Redesigning a minibinder against an EfeO-type cupredoxin-like protein

The target is an EfeO-type cupredoxin-like domain-containing protein from Hyphomicrobiales.

Target sequence, possibly a single domain: MTSAFRRLIAASMLAGFGAWSAAAQTAPTGAAPAAVAPAYTPTNAAGQIEVVLKDHVFTPSQIRVPAGKRTQLLIKNQDPTADEFDSSALKVEKVVGGNSEGVVRLRELDPGTYPFMGEFNPTTAQGVVIAE

Starting binder sequence: SEAARELAKRVYREVLRRFGDSEEAREFAALFASEVLEDYPELDEEELERVFEEYVKEFPKEFEEYLERRRRAR

Co-folded model of the target and the binder:
Amino acid sequence: MTSAFRRLIAASMLAGFGAWSAAAQTAPTGAAPAAVAPAYTPTNAAGQIEVVLKDHVFTPSQIRVPAGKRTQLLIKNQDPTADEFDSSALKVEKVVGGNSEGVVRLRELDPGTYPFMGEFNPTTAQGVVIAE
Amino acid sequence: SEAARELAKRVYREVLRRFGDSEEAREFAALFASEVLEDYPELDEEELERVFEEYVKEFPKEFEEYLERRRRAR
């Protein structure tokens, strides 16, 4: 049922209505930035964090990694154009061809936020690695 | 290969230097950079400069053809 708006008008109702069917709403949502939000971005079976580049946008654009540990990103470029995963903060520059994949290996990072971008589309292809 | 990725990056940058940093030039540069990686999955570092110069010779014709296709697609 109940987005905040619905609650306001229903004020009186409990969320009995498909709190729910959720189908998709799940929410998995990481909808709530709960204190127990997964600390780190999930990895695939090979232990890599998958990052899709499509329509010149990285998804996810916020990537959480454990501070002090090496991690790997698997950049899956679904655009026909090449782009470059580029971050001076991470000390990484890696061109990934169209409809191809590339692995970016991250060093052990101190806690902090490390911006990255797609150098060939810097106004749209942006993101951050958050080490914590 | 690392040399091939460097070549692709150089090609991209040189397109923008020659034709300006426009939406059309960026798209062309990125498509051409992707083609470089397909043409040279492996590249010897000593060949990089020679191959780069060969691509540079193609830029005017290839960019003109790209713009023509884009114009026809409206």
């Amino acid at each position: 049922m109940t987005s905040a708006f619905r609650r306001l008008i229903a004020a009186s109702m409990l969320a009995g209505f498909g709190a729910w069917s959720a189908a998709a709403q799940t929410a998995p949502t990481g909808a709530a930035p709960a204190a127990v939000a997964p600390a780190y971005t999930p990895t695939n079976a090979a232990g890599q964090i998958e990052v899709v580049l499509k329509d010149h946008v990285f998804t996810p654009s916020q990537i959480r990694v454990p501070a002090g540990k090496r991690t790997q990103l698997l950049i899956k470029n679904q655009d026909p154009t090449a782009d470059e995963f580029d971050s001076s903060a991470l000390k990484v520059e890696k061109v990934v061809g169209g409809n191809s994949e590339g692995v970016v290996r991250l060093r052990e990072l101190d806690p902090g936020t490390y911006p990255f971008m797609g150098e060939f589309n810097p106004t749209t292809a942006q993101g951050v690695v958050i080490a914590e | 290969s690392e040399a091939a990725r460097e070549l692709a990056k150089r090609v991209y940058r040189e397109v923008l230097r020659r034709f300006g940093d426009s939406e059309e030039a960026r798209e062309f540069a990125a498509l051409f950079a992707s083609e470089v990686l397909e043409d040279y999955p492996e590249l010897d570092e000593e060949e990089l400069e020679r191959v780069f110069e060969e691509y540079v010779k193609e830029f005017p014709k290839e960019f003109e053809e790209y713009l023509e296709r884009r114009r026809r697609a409206r």

All structures and binding outcomes here are computed from modelled interfaces, not measured.

1. Problem: Does p.Tyr12Phe weaken the binder? Solution: Yes, predicted binding is weaker. In the binder's first helix, Tyr12 rests against target Phe120 and hydrogen-bonds to its backbone. Phenylalanine keeps the ring but lacks the hydroxyl, and the variant cannot be placed reliably, suggesting that the bond matters in this design. The starting sequence remains the current lead.

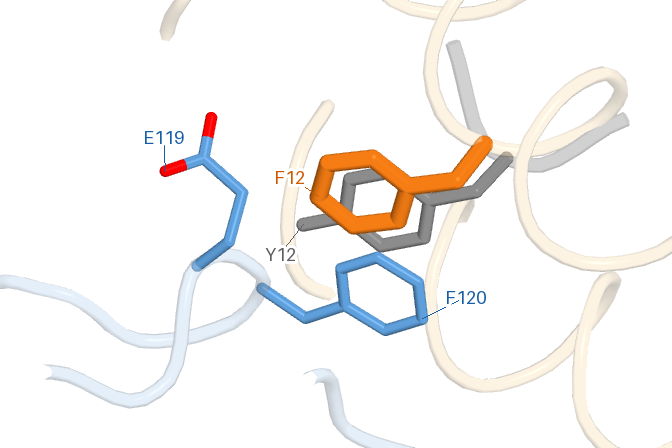
The p.Tyr12Phe replacement near target Glu119 and Phe120, with the old side chain gray, the new one orange and target residues blue. Here and below, any dashes link polar atoms that lie close in one sampled model; the description keeps to bonds found in a majority of the models.

2. Problem: Up, down or flat: where does p.Lys9Thr send binding? Solution: Down, in the prediction. The binder's first-helix Lys9 lies against target Glu84 and forms salt bridges with target Glu84 and Glu93. Short, neutral threonine cannot supply that charge pairing, which probably explains why no dependable binding position emerges.

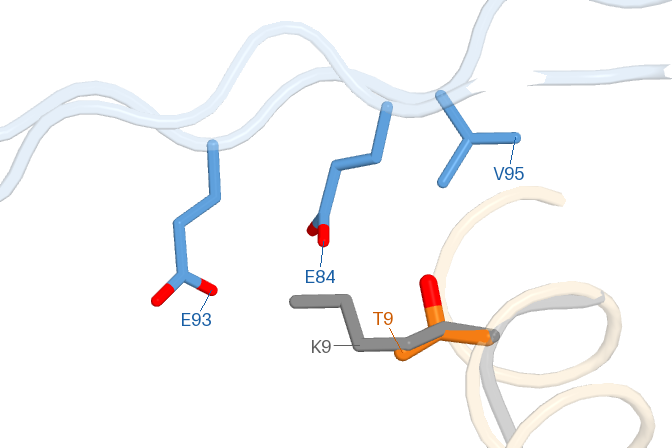
The p.Lys9Thr variant overlaid on the earlier pose, with target Glu84, Glu93 and Val95.

3. Problem: Does combining p.Arg5Tyr, p.Tyr12Val and p.Leu37Ser raise binding? Solution: It doesn't; it lowers predicted binding. The binder sheds the positive charge of first-helix Arg5, close to target Lys94, but also loses the ring against target Phe120. Its second-helix Leu37, which grazes target Val95, Val96 and Gly97, becomes small and polar. The resulting complex is uncertain, and no single replacement can be blamed.

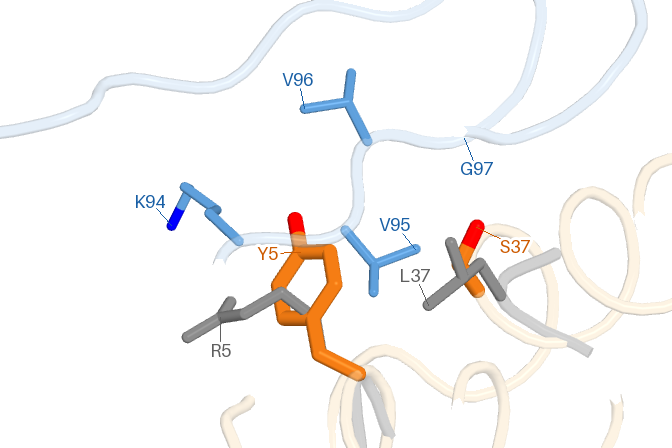
The p.Arg5Tyr and p.Leu37Ser replacements overlaid on the earlier pose, with target Lys94 through Gly97.

4. Problem: Do p.Arg5Ser, p.Tyr12Val and p.Leu37Ser make a weaker binder? Solution: Yes, weaker as modelled, again without a trustworthy arrangement. Both small and large neutral residues at binder position 5 fare poorly in this company, hinting that the two shared replacements are costly.

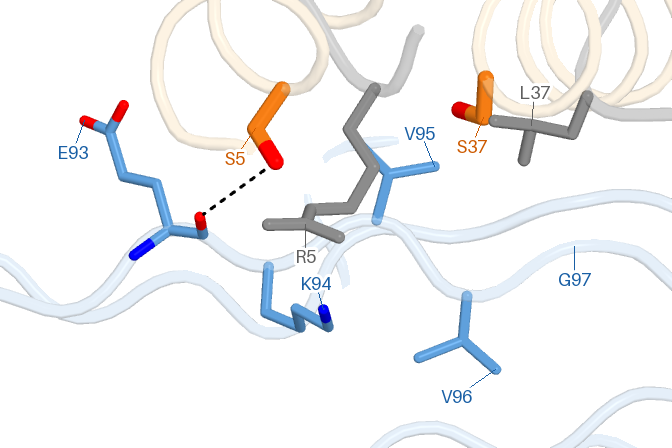
The p.Arg5Ser and p.Leu37Ser replacements beside target Glu93 through Gly97.

5. Problem: Is binding up, down or flat with p.Arg5Gln? Solution: Up, by a large predicted margin. Binder Arg5 holds a positive charge near the likewise positive target Lys94. Neutral glutamine instead nestles against target Val95 and hydrogen-bonds to its backbone. The binder also repositions, bringing its Leu37 against the same valine. Relief of repulsion and the new contacts probably both help. This variant becomes the current lead.

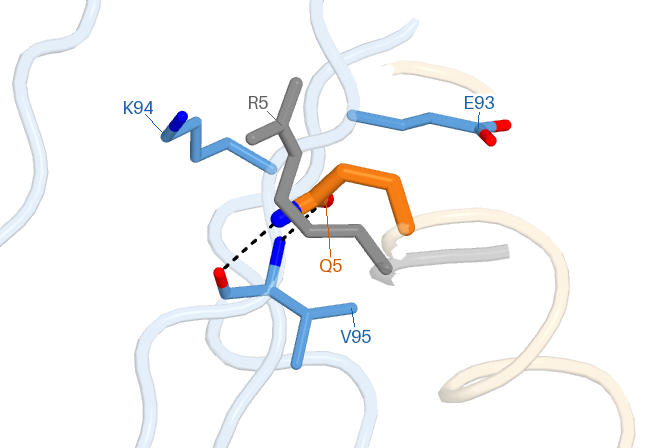
The p.Arg5Gln replacement beside target Glu93, Lys94 and Val95.

6. Problem: Do p.Tyr12Phe, p.Tyr55Ile and p.Glu58Leu together raise binding? Solution: They do, in the prediction. In the current lead, Tyr12 still touches target Phe120 but no longer hydrogen-bonds to it. Phenylalanine preserves the contact, so the hydroxyl now seems dispensable, unlike in variant 1. Binder positions 55 and 58, in the third helix, make no lasting target contact before or after, so contacts do not explain the gain. All three replacements carry forward.

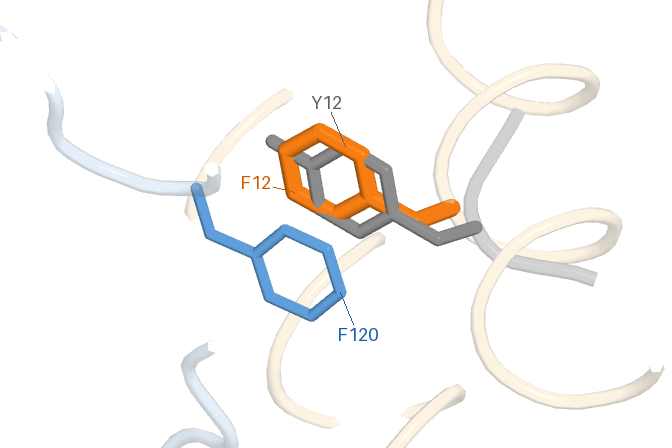
The p.Tyr12Phe replacement beside target Phe120.

7. Problem: Is the binder weaker with p.Leu37Tyr? Solution: Yes, it is predicted to be far weaker. Both side chains lean on target Val95, so the contacts leave the drop unexplained. A bulky ring with a polar tip may suit this hydrophobic spot less well. Leucine stays.

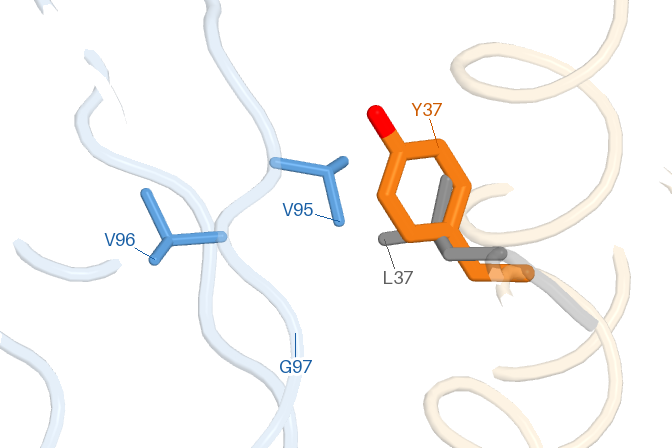
The p.Leu37Tyr replacement beside target Val95, Val96 and Gly97.

8. Problem: Up, down or flat for p.Ala8Leu, p.Phe12Tyr and p.Glu27Asn together? Solution: Sharply down, as computed. In the current lead, Ala8 brushes target Val95, Phe12 meets target Phe120, and second-helix Glu27 skims target Thr81. The variant has no reliable placement. Leucine might crowd the first helix against the target, but its effect is not isolated.

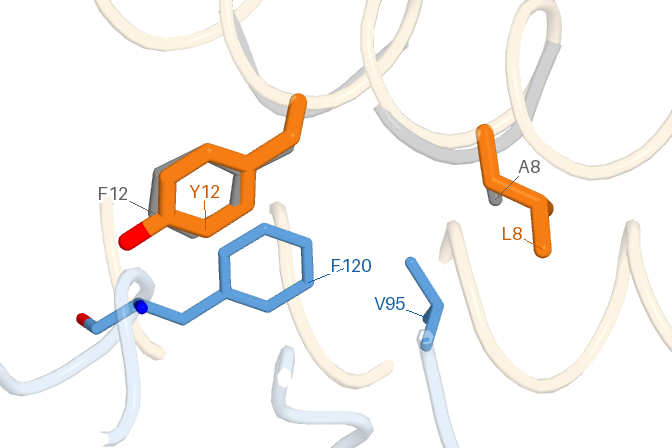
The p.Phe12Tyr and p.Ala8Leu replacements overlaid on the earlier pose, with target Val95 and Phe120.

9. Problem: Does the combination of p.Ala30Gly, p.Glu38Arg and p.Val51Thr raise binding? Solution: It does; predicted binding improves. The binder's second-helix Ala30 touches target Thr81 and shares a backbone-to-backbone hydrogen bond with target Ala82. Glycine gives up the former contact but keeps the bond, and the binder resettles. Its positions 38 and 51 have no consistent target partner in either design. Losing a methyl group may ease the backbone's approach, though credit cannot be assigned. All three replacements join the current lead.

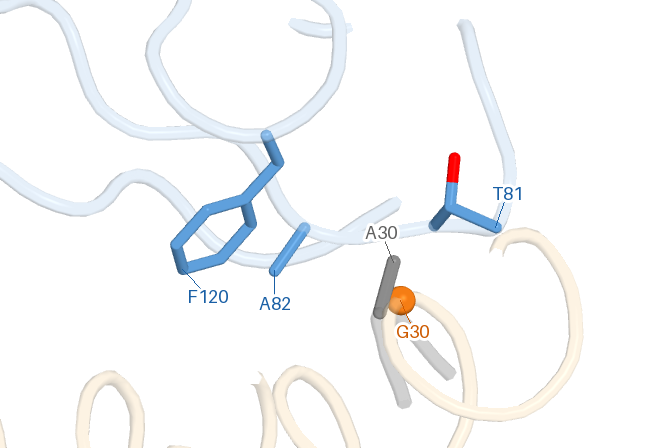
The p.Ala30Gly replacement with target Thr81, Ala82 and Phe120.

10. Problem: Does p.Ser34Asn make a weaker binder? Solution: Yes, the modelled binding is weaker. The binder's second-helix Ser34 fits against target Ala82 and hydrogen-bonds to the backbone of target Gly98. Asparagine keeps that bond, adds one to the backbone of target Pro80 and touches target Gly97, but leaves Ala82. Despite those additions, the site seems to prefer the smaller serine, which stays.

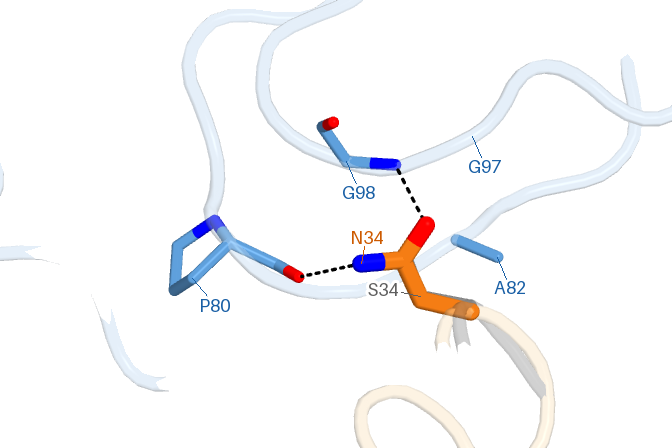
The p.Ser34Asn replacement with target Pro80, Ala82, Gly97 and Gly98, the old binder overlaid on the new pose.

11. Problem: Do p.Arg26Met, p.Leu37Tyr and p.Ala73Lys send binding up or down, or leave it flat? Solution: Far down, by prediction. Binder Arg26, in the second helix, hydrogen-bonds to the backbone of target Phe120, which methionine's side chain cannot do. Binder Leu37 meets target Val95, while third-helix Ala73 lacks a regular partner. No convincing complex forms. Since p.Leu37Tyr is already damaging alone, the cost of losing arginine remains unclear.

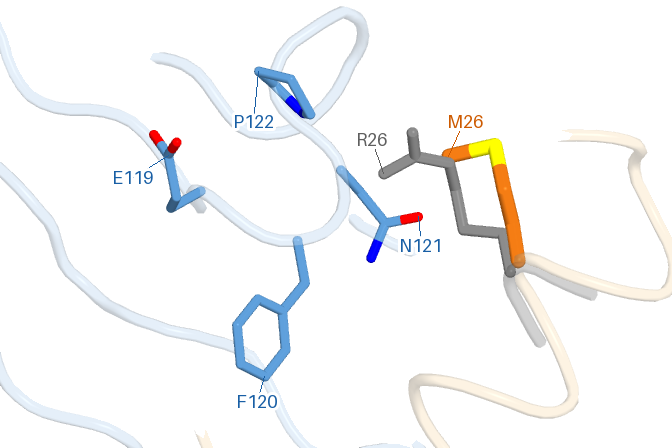
The p.Arg26Met replacement overlaid on the earlier pose, with target Glu119 through Pro122.

12. Problem: Do p.Gln5Asp, p.Glu27Asp and p.Leu37Ala raise binding? Solution: They don't; predicted binding is about flat. Binder Asp5 retains glutamine's hydrogen bond and packing with target Val95, and Asp27 still only skims target Thr81. Binder Ala37 scarcely reaches that valine. As the binder moves, its Lys9 trades target Val95 for Phe120, and its Arg13 gains a salt bridge with target Glu119. Gains may offset losses, and the current lead stands.

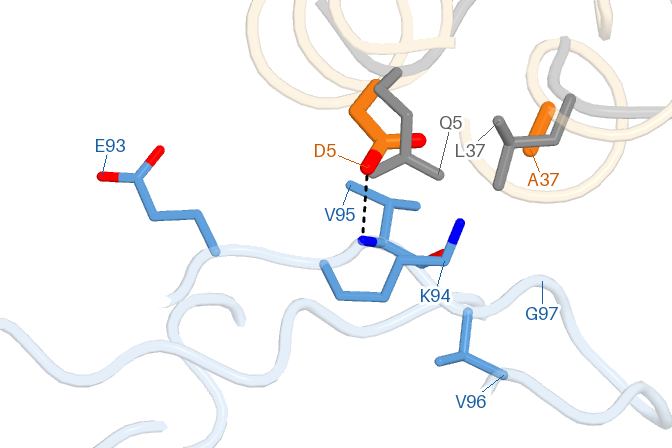
The p.Gln5Asp and p.Leu37Ala replacements beside target Glu93 through Gly97.

13. Problem: Does p.Ala73Ser make the binder weaker? Solution: Not weaker, just about equivalent in the prediction. Near the binder's C-terminus, neither residue engages the target consistently, so the added hydroxyl apparently offers little. Alanine stays.

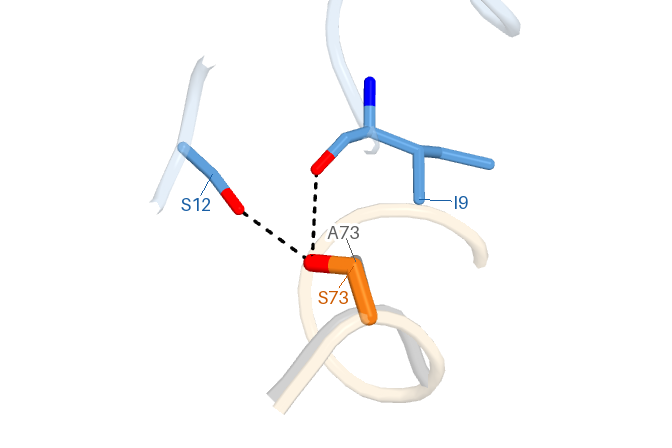
The p.Ala73Ser replacement with target Ile9 and Ser12, the old binder overlaid on the new pose.

14. Problem: Up, down or flat with p.Glu42Asp? Solution: Essentially flat, as modelled. This binder loop residue shortens but keeps its negative charge. Although the binder sits differently, neither side chain holds on to the target. The current lead is unchanged.

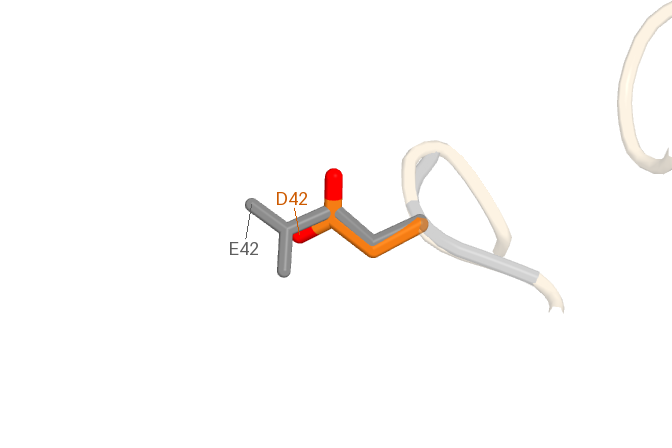
The p.Glu42Asp replacement, with the old binder overlaid on the new pose and no target residue near enough to draw.

15. Problem: Does p.Tyr66Phe raise binding? Solution: It doesn't; computed binding is roughly level. This position in the binder's third helix has no persistent target contact with or without the hydroxyl, which probably explains the indifference. Tyrosine stays.

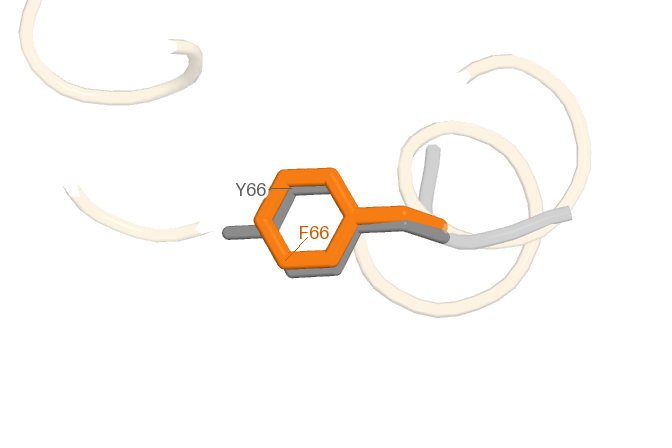
The p.Tyr66Phe replacement, with no target residue near enough to draw.

16. Problem: Is p.Ser34Leu a weakening replacement? Solution: Yes, predicted binding is much weaker. Leucine's side chain cannot reproduce serine's hydrogen bond to the backbone of target Gly98, and it is probably too bulky beside target Ala82. The binder's placement becomes uncertain. As with asparagine, enlarging this residue appears costly.

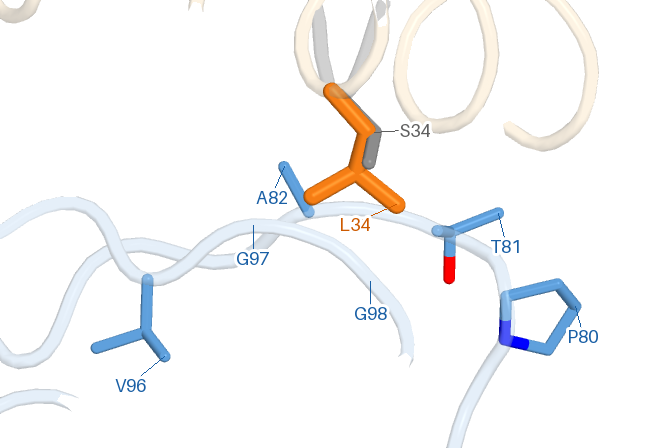
The p.Ser34Leu variant overlaid on the earlier pose, with target Pro80 through Ala82 and Val96 through Gly98.

The best design overall is variant 9, which carries p.Arg5Gln, p.Tyr12Phe, p.Ala30Gly, p.Glu38Arg, p.Val51Thr, p.Tyr55Ile and p.Glu58Leu. Its interface is modelled with confidence, and it is predicted to bind far better than the starting design.

Final binder sequence: SEAAQELAKRVFREVLRRFGDSEEAREFAGLFASEVLRDYPELDEEELERTFEEIVKLFPKEFEEYLERRRRAR

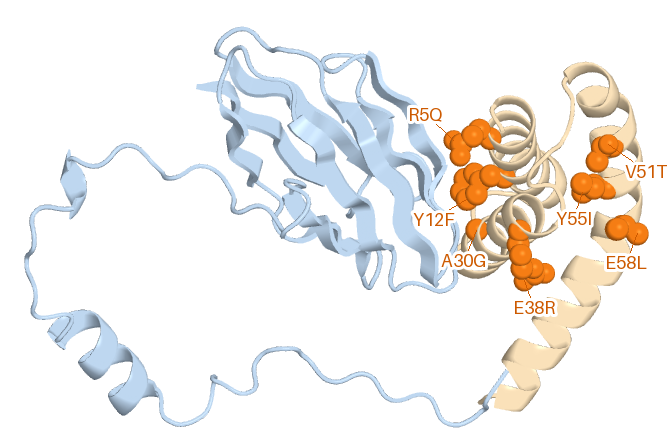
The final complex, with the target pale blue, the binder pale orange and side chains that differ from the start as orange spheres.

On the binder's first helix, the predictions favor glutamine at position 5, hydrogen-bonding to the strand backbone at target Val95; aspartate does the same in one combination. They also favor a long, positive Lys9 facing target Glu84 and Glu93, and an aromatic ring at position 12 against target Phe120. Phenylalanine serves there once tyrosine's hydrogen bond is gone.

On the binder's second helix, the favored design has Arg26 donating a hydrogen bond to the backbone of target Phe120, tiny Gly30 bonding through its backbone to target Ala82, and small, polar Ser34 reaching target Gly98. Aliphatic side chains complete the interface, with binder Leu31 against target Pro80 and Thr81, and binder Leu37 against target Val95.

The predictions argue against arginine at binder position 5 beside target Lys94, losing the charge at 9, larger residues at 34 and tyrosine at 37. Valine at 12, serine at 37 and leucine at 8 also deserve caution, though they appear only in combinations.